Target, small ribosomal subunit protein bS6 from Candidatus Paceibacterota: MSLKILPKKEIRAYELTLLLPANLTSDELETARGELRELLKKHQATITEEADWGRKYLAYTIKHTGTRHNEANYLHWIVSTAPKQIAKLEFELHNAPRVIRHLLVVAEPKKNPAPTPTEEKQAV

Starting design, a 67-residue minibinder: MEEEERLRRAYFEAFEEMFGPDLKKYPEETRELERAFAELLKTSPPSKISFRSLLKKFIEVLNAKKQ

In silico complex, binder last:
């Protein structure tokens, strides 16, 4: 059993959903994605999956920076980083001019105890 | 099932964080989100339902209705 309970450098996976303006051109969208990747890299966040759901309707109209949005480009990424970086990421994403909304949630629970624990201690 | 209800609450709160205030003001959207969650539960246990899968299901239904 690896007993590193609450290590200072724990890494967790997060689901990051990003809504970007629907009216971005393909070039503008790619630029925005690049800027967001650099922001994550600056905070030692590793992107393990990137999904682009394309332009979709929003559940409700969202007003952001004086503009009403009924659609957005949806990005859904899985990122791994230390929990202490989350507050910094939240702050930077909140101030990113092209991000209408963002949401960070803890990605799924690593399957707690498999029914057949390994040699390492797991919940039985 | 307590696990199911706990997950439902967490994901509906996450949905409100993303799209805006209080789902109670949007009963049609609330019903669609409930249906999306229920549909996912028919084929997956709560431990395998991610926020991503709920959101994607909801958005698919929403966009089909608006087309």
């Amino acid at each position: 059993m690896s007993l590193k309970i609450l290590p200072k450098k724990e890494i967790r996976a997060y689901e990051l959903t990003l809504l970007l303006p629907a009216n971005l051109t393909s070039d503008e969208l790619e630029t925005a994605r690049g800027e967001l990747r650099e922001l994550l890299k600056k905070h030692q966040a590793t992107i393990t999956e990137e999904a682009d759901w394309g332009r979709k309707y929003l559940a409700y109209t969202i007003k952001h920076t004086g503009t009403r949005h009924n659609e957005a480009n949806y990005l859904h990424w899985i990122v791994s980083t230390a929990p202490k970086q989350i507050a910094k990421l939240e702050f930077e994403l909140h101030n990113a001019p092209r991000v209408i909304r963002h949401l960070l949630v803890v990605a799924e629970p690593k399957k707690n105890p498999a029914p057949t624990p390994t040699e390492e201690k797991q919940a039985v | 099932m307590e696990e199911e209800e706990r997950l439902r609450r967490a994901y509906f709160e996450a949905f409100e964080e993303m799209f805006g205030p209080d789902l109670k003001k949007y009963p049609e959207e609330t019903r669609e989100l409930e249906r999306a969650f229920a549909e996912l539960l028919k084929t997956s246990p709560p431990s395998k339902i991610s926020f991503r899968s709920l959101l994607k299901k909801f958005i698919e239904v929403l966009n089909a209705k608006k087309q």

The site lay mainly on the target's β-strands, where Thr17, Leu103, Trp53 and Tyr74 offered nonpolar surface near the charged Glu15 and Lys56, and extended into a loop carrying Leu58, Ala59 and Tyr60. The starting binder engaged it chiefly through helix 1, which included Met18 and Phe19, and helix 3, which made contacts from Phe51 to Lys66. All structures and changes in binding described here were computed, not measured. Each design was compared with the parent sequence, meaning the best one found up to that point.

G20H/K66I ranked far lower than the starting sequence and could not be placed reliably on the target. Binder Gly20 had sat in a loop, grazing target Tyr60 and Arg101, while binder Lys66 lay against target Tyr57. Glycine permits backbone turns that histidine adopts less readily, and isoleucine lacks the reach of lysine, so either edit could have been responsible.

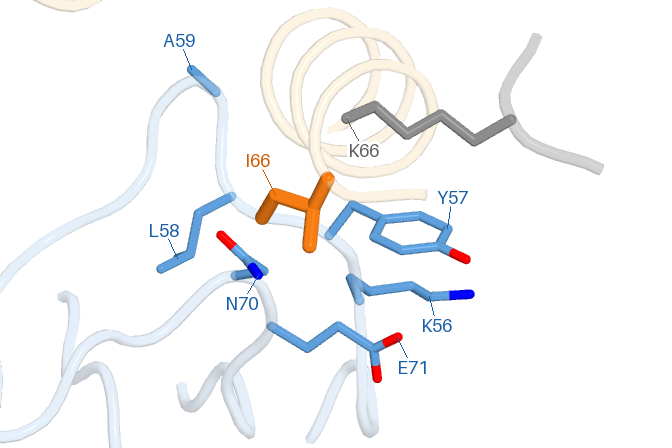
K66I near target Lys56, Tyr57, Leu58 and Ala59, with the variant laid onto the earlier pose; the old side chain is gray, the new one orange and the target's residues blue. In every panel, a dashed line is a polar contact in that particular model; some don't hold up in repeat predictions, and the text doesn't count them.

With M18Y/R52K the modelled interface deteriorated severely, leaving no trustworthy arrangement of the chains. Binder Met18 had rested on target Thr17 and Leu103, where a rigid, hydroxyl-bearing ring may have fitted poorly. Binder Arg52 had formed a salt bridge with target Glu49 and leaned on target Trp53 and His76. Lysine preserved its charge but not its flat guanidinium group.

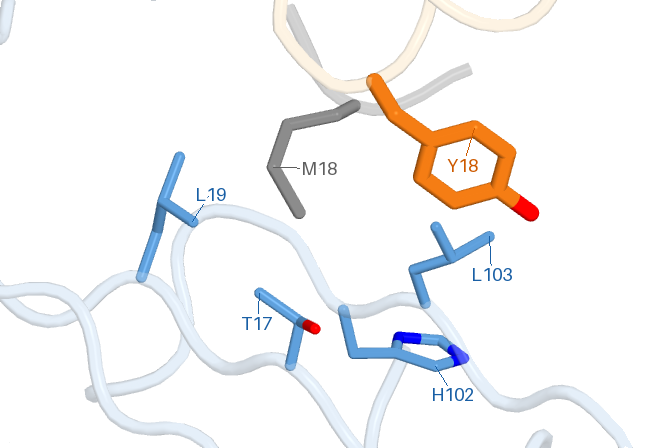
M18Y with target Thr17, Leu19, His102 and Leu103.

E17R was predicted to be harmless but no real gain, and the parent sequence was kept. Binder Arg17 touched target Leu103, as the glutamate had, and added a salt bridge to target Glu90. The position apparently accepted either charge on a long side chain, and the ion pair may only have repaid the cost of shedding water.

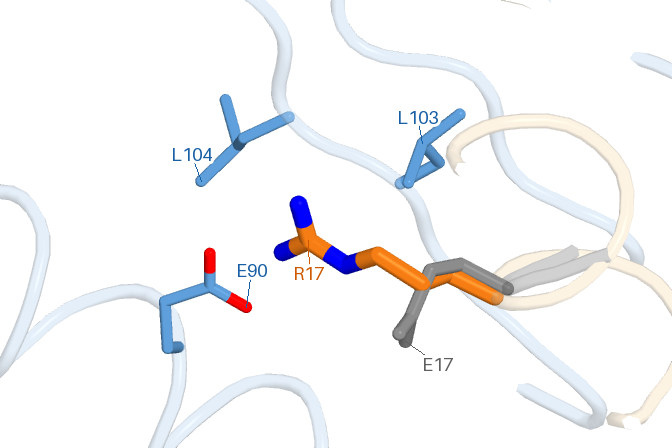
E17R with target Glu90, Leu103 and Leu104.

F19L/Y26W scored below the parent sequence, and its placement was uncertain. Binder Phe19 had nestled among target Leu58, Ala59, Tyr60 and Tyr74, and binder Tyr26 had met the same Tyr60. Leucine may have underfilled the first space, or tryptophan may have crowded the second.

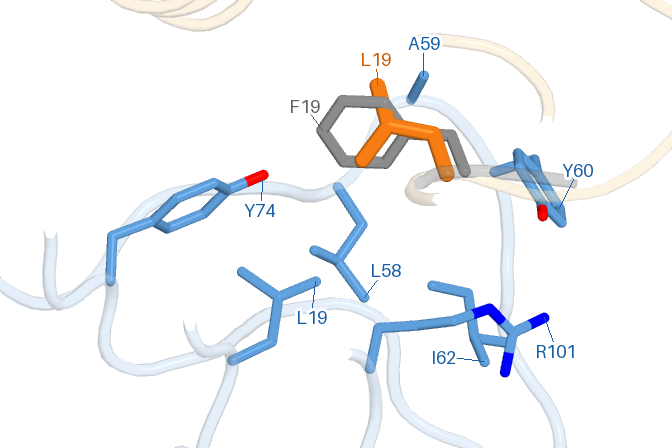
F19L with target Leu58, Ala59, Tyr60, Tyr74 and neighboring residues.

F19Q/L62E was computed to be strongly unfavorable, again without a dependable model of the complex. It put polar groups in place of both the binder's Phe19 ring and its Leu62, which had covered target Tyr57. Amides and carboxylates are costly to bury against nonpolar surfaces, a plausible explanation at either position.

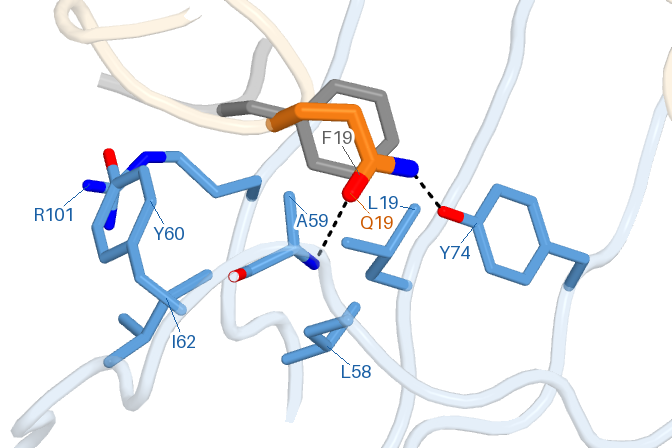
F19Q with target Leu19, Leu58, Ala59, Tyr60 and Tyr74 among the residues drawn.

R52G improved the modelled interface and gave the new parent sequence. Removing the arginine side chain cost the salt bridge to target Glu49 and the contacts with target Trp53 and His76. The binder's backbone at position 52 still hydrogen-bonded to target Glu15, however, and the backbone of binder Phe51 now did so too. Glycine probably let the beginning of helix 3 settle against this carboxylate, which suits the unpaired amide groups at a helix's N-terminus.

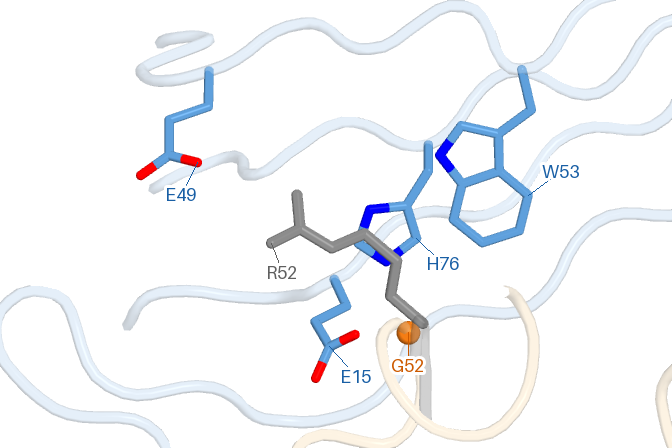
R52G with target Glu15, Glu49, Trp53 and His76.

M18L/Y26M was predicted to be helpful, and both edits were carried forward. In the parent sequence, binder Met18 had by now reached target Leu19 and His102 as well as Thr17 and Leu103. Leucine kept all of these except His102, along with a backbone hydrogen bond to target Arg101. Binder Met26 took over the tyrosine's contact with target Tyr60, although binder Phe19 and Glu29 lost theirs. The contacts did not account for the gain; leucine's lower flexibility may have helped, but neither edit was tested alone.

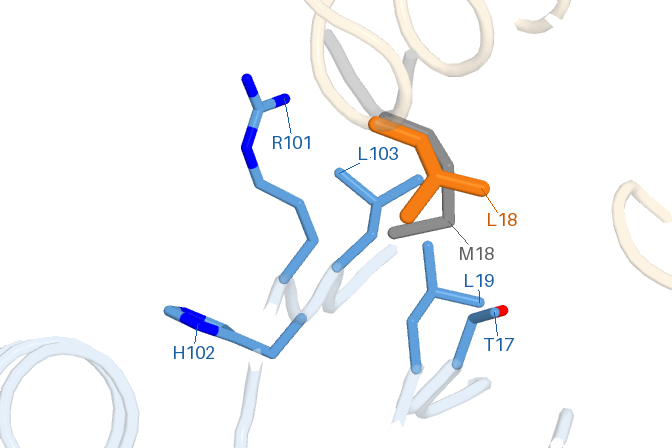
M18L with target Thr17, Leu19, Arg101, His102 and Leu103.

S44V ranked lower than the parent sequence. Neither serine nor valine at this binder loop position touched the target consistently, yet the interface shifted. Binder Phe15, Phe19 and Pro21 lost contact with target Ala59, Tyr74 and Tyr60, respectively, while binder Leu23 and Leu62 gained contacts with the target loop. The branched side chain may have altered the binder's own loop and thereby the set of its helices.

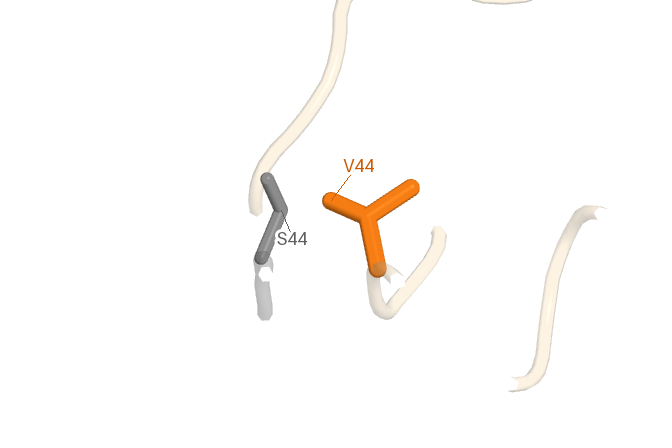
S44V, with no target residue near enough to be drawn.

A14F/F51M scored far below the parent sequence. Binder Phe14 pressed onto target Leu103 and Val105, which alanine had only brushed. Binder Met51 kept its backbone bond to target Glu15 but gave up the hold that Phe51 had on those same hydrophobic residues. A ring supplied from helix 1 seemingly could not replace one from helix 3, even with new backbone hydrogen bonds from binder Phe19 and Gly20 to target Tyr60.

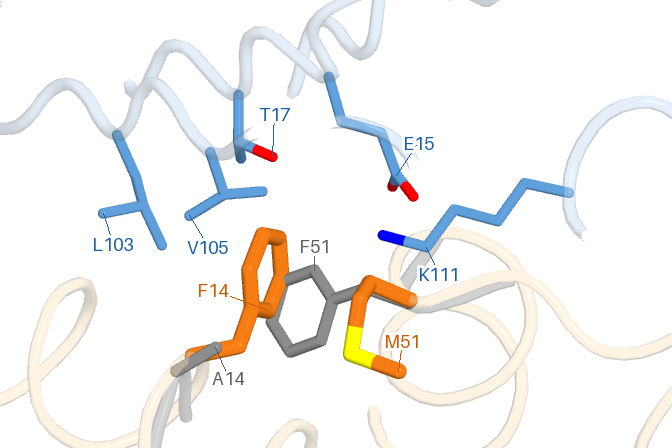
F51M and A14F with target Glu15, Thr17, Leu103 and Val105.

E3Q/G52D was predicted to be very harmful, and no credible binding orientation emerged. Binder Glu3 had made no lasting contact with the target, so suspicion fell on position 52. Aspartate there would have restored bulk and brought a negative charge close to target Glu15, the partner of the binder's backbone.

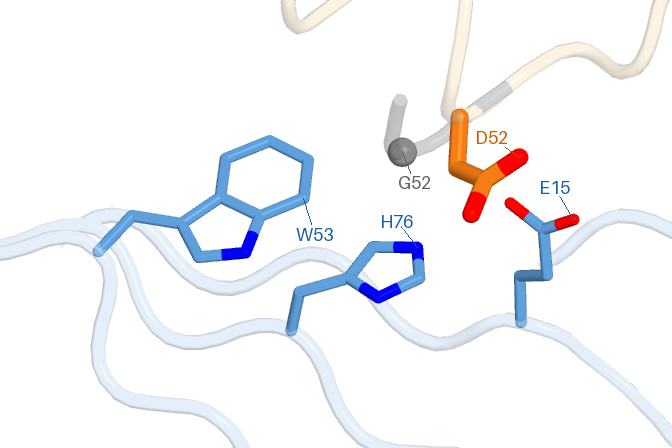
G52D with target Glu15, Trp53 and His76.

The modelled interface deteriorated sharply with S50Y/F51L. Binder Tyr50 spread over target Glu15, Ile78, Ala107 and Pro109, much more surface than serine had reached. Binder Leu51 retained target Val105 and the backbone bond to target Glu15 but lost target Leu103, and binder Phe15 and Phe58 came away from target Ala59. The added peripheral contact evidently did not compensate, and the tyrosine may itself have displaced the binder.

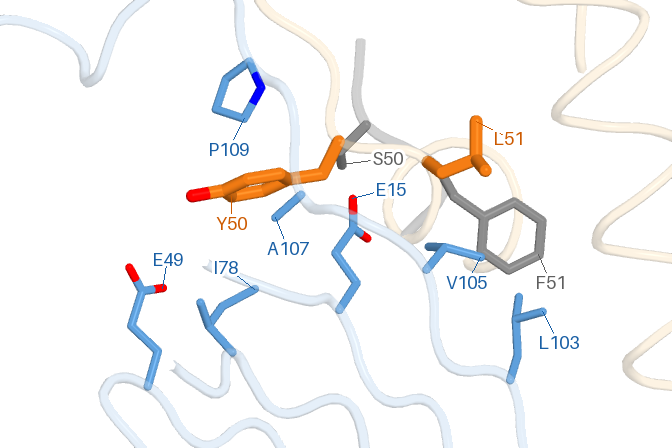
F51L and S50Y with target Glu15, Ile78, Leu103, Val105, Ala107 and Pro109.

E29L/F51V was computed to be unfavorable. Binder Glu29 had only skimmed target Ala59, and leucine found no stable partner. Binder Val51 scarcely reached target Val105 and Glu15, losing both the ring's packing and the backbone hydrogen bond. Like the methionine and leucine variants, this suggested that the patch needed phenylalanine's broad face, although each had included a second edit.

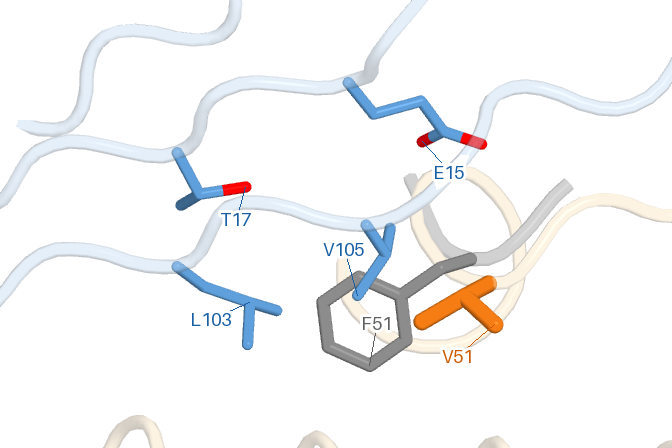
F51V with target Glu15, Thr17, Leu103 and Val105.

A14L/E29D ranked much lower than the parent sequence. Binder Leu14 made firm contact with target Leu103 and Val105, while binder Asp29 stayed at the fringe of target Ala59 and Tyr60. Binder Phe51 lost its backbone bond to target Glu15, and binder Phe15 left target Ala59. As with phenylalanine, a larger residue at position 14 may have acted as a wedge, though the aspartate could also have contributed.

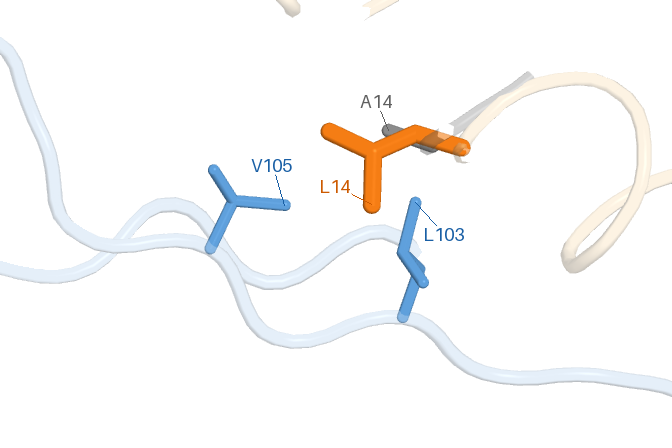
A14L with target Leu103 and Val105.

D22K/E60D scored above the parent sequence and replaced it. Binder Lys22 came only lightly against target Tyr60, where aspartate had made no regular contact, and binder position 60 stayed clear of the target before and after. Such small differences left the gain unexplained, although a change in surface charge or in the loop's preferred shape was possible.

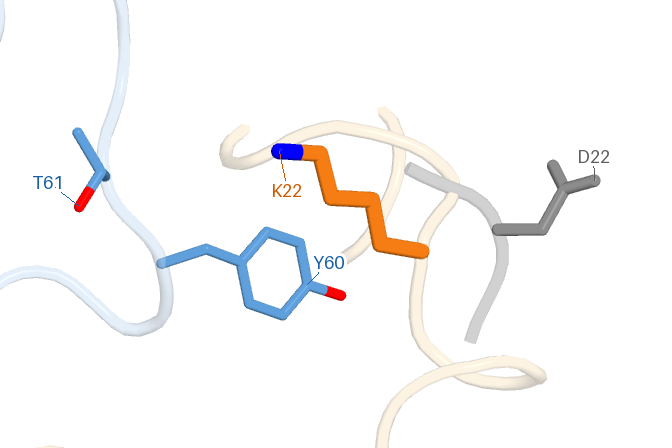
D22K with target Tyr60 and Thr61.

V61A was computed to be highly unfavorable, although binder position 61 had no persistent target contact in either form. Binder Met26 lost target Tyr60 and binder Phe58 lost target Ala59, and a new salt bridge from binder Asp60 to target Lys56 did not make up the difference. Valine probably supported the binder's own packing, holding the contact residues in position.

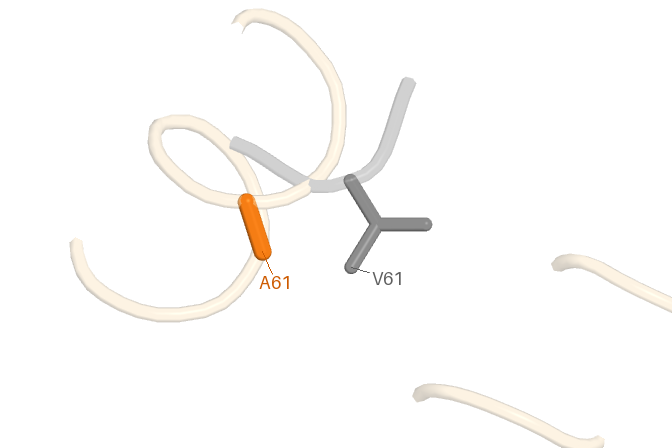
V61A, with the old binder laid onto the new pose and no target residue close enough to be drawn.

E16D/K56R fell far below the parent sequence in rank. Binder position 16 remained away from the target. Binder Arg56 kept the lysine's contact with target Trp53 and reached target Pro117 and Glu120, forming a salt bridge with the latter, but it also came close to the like-charged target Lys56. That repulsion, or the poor helix-forming tendency of aspartate, may have outweighed the new contacts.

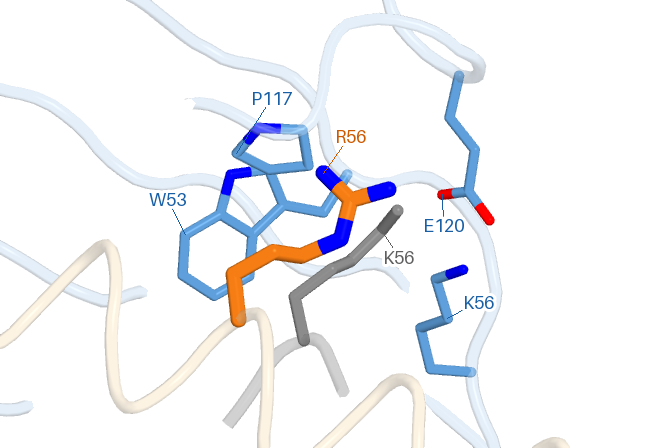
K56R with target Trp53, Lys56, Pro117 and Glu120.

I59V/K65A ranked about level with the parent sequence and was not adopted. Binder Val59 still met target Lys56 and Tyr74, suggesting that isoleucine's extra methyl group was dispensable. Binder position 65 did not engage the target as either lysine or alanine.

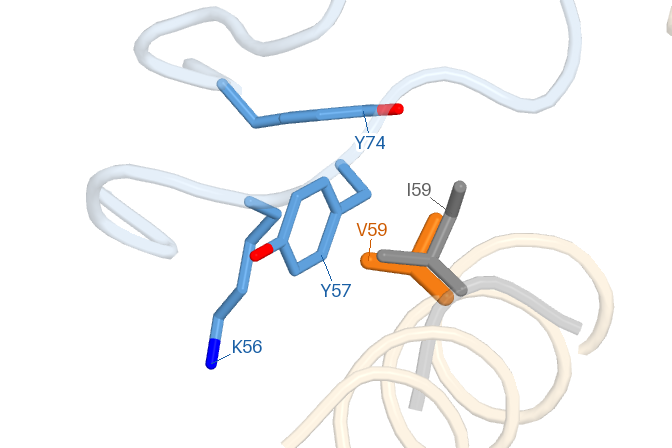
I59V with target Lys56, Tyr57 and Tyr74.

E16L/K56Q was predicted to be markedly harmful. Binder Leu16 made no sustained target contact, and binder Gln56 still lay on target Trp53. Elsewhere, binder Met26 lost target Tyr60 and binder Lys22 drew near the positive target Arg101. Glutamine could not offer a cation to the tryptophan ring, but arginine could and its design had also fared badly. Since both designs removed binder Glu16 too, that residue may have mattered as much as the lysine.

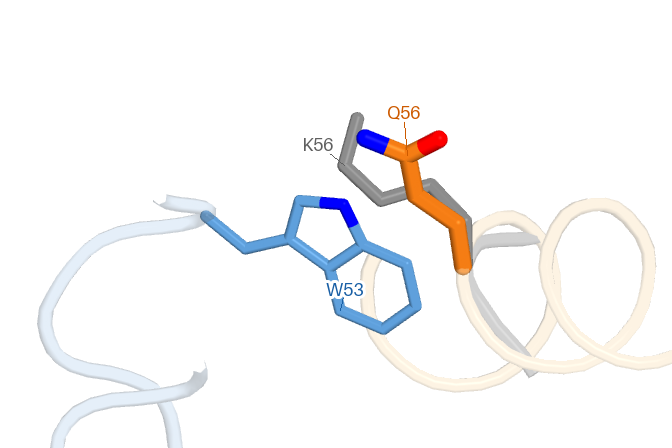
K56Q with target Trp53.

The best design overall carried M18L/D22K/Y26M/R52G/E60D. It ranked far higher than the start, and its interface was predicted with confidence.

Final sequence: MEEEERLRRAYFEAFEELFGPKLKKMPEETRELERAFAELLKTSPPSKISFGSLLKKFIDVLNAKKQ

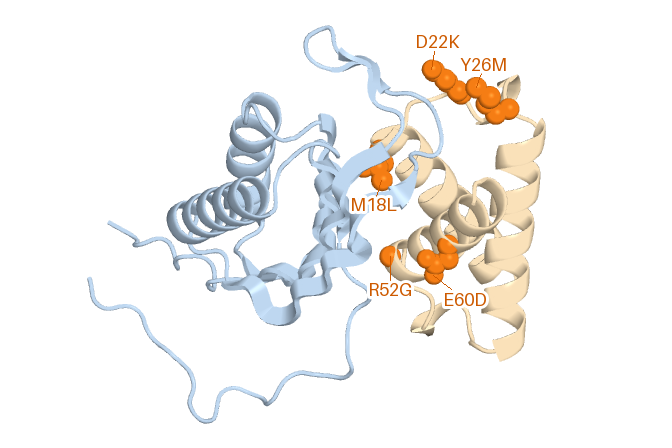
The whole final complex, with the target pale blue, the binder pale orange and the side chains that differ from the start as orange spheres.

The predictions favored a binder that covered the target's nonpolar patches with closely fitting side chains. On helix 1, this meant an aliphatic Leu18 against target Thr17, Leu19 and Leu103, and an aromatic Phe19 among target Leu58, Ala59, Tyr60 and Tyr74, with binder Phe15 and Met26 also meeting that loop. Helix 3 did best with Phe51 over target Leu103 and Val105, followed by Gly52, both offering their backbone to target Glu15. Farther along, binder Leu55 and Lys56 lay on target Trp53, binder Phe58 on target Ala59, and a branched hydrophobic residue at position 59 on target Lys56 and Tyr74. Binder Leu62, Asn63 and Lys66 gathered around target Tyr57, with the asparagine hydrogen-bonded to its backbone.

The predictions disfavored designs with bulk at binder position 14, a replacement for either Phe19 or Phe51, an acid at position 52, or changes to Glu16 and Lys56 together, though all of this evidence came from paired edits. Single edits argued for keeping binder Ser44 and Val61, despite their lack of steady target contact. New salt bridges and added contacts were no guarantee of better predicted binding, and the clearest isolated gain came from removing a side chain at the position where the binder's backbone met target Glu15.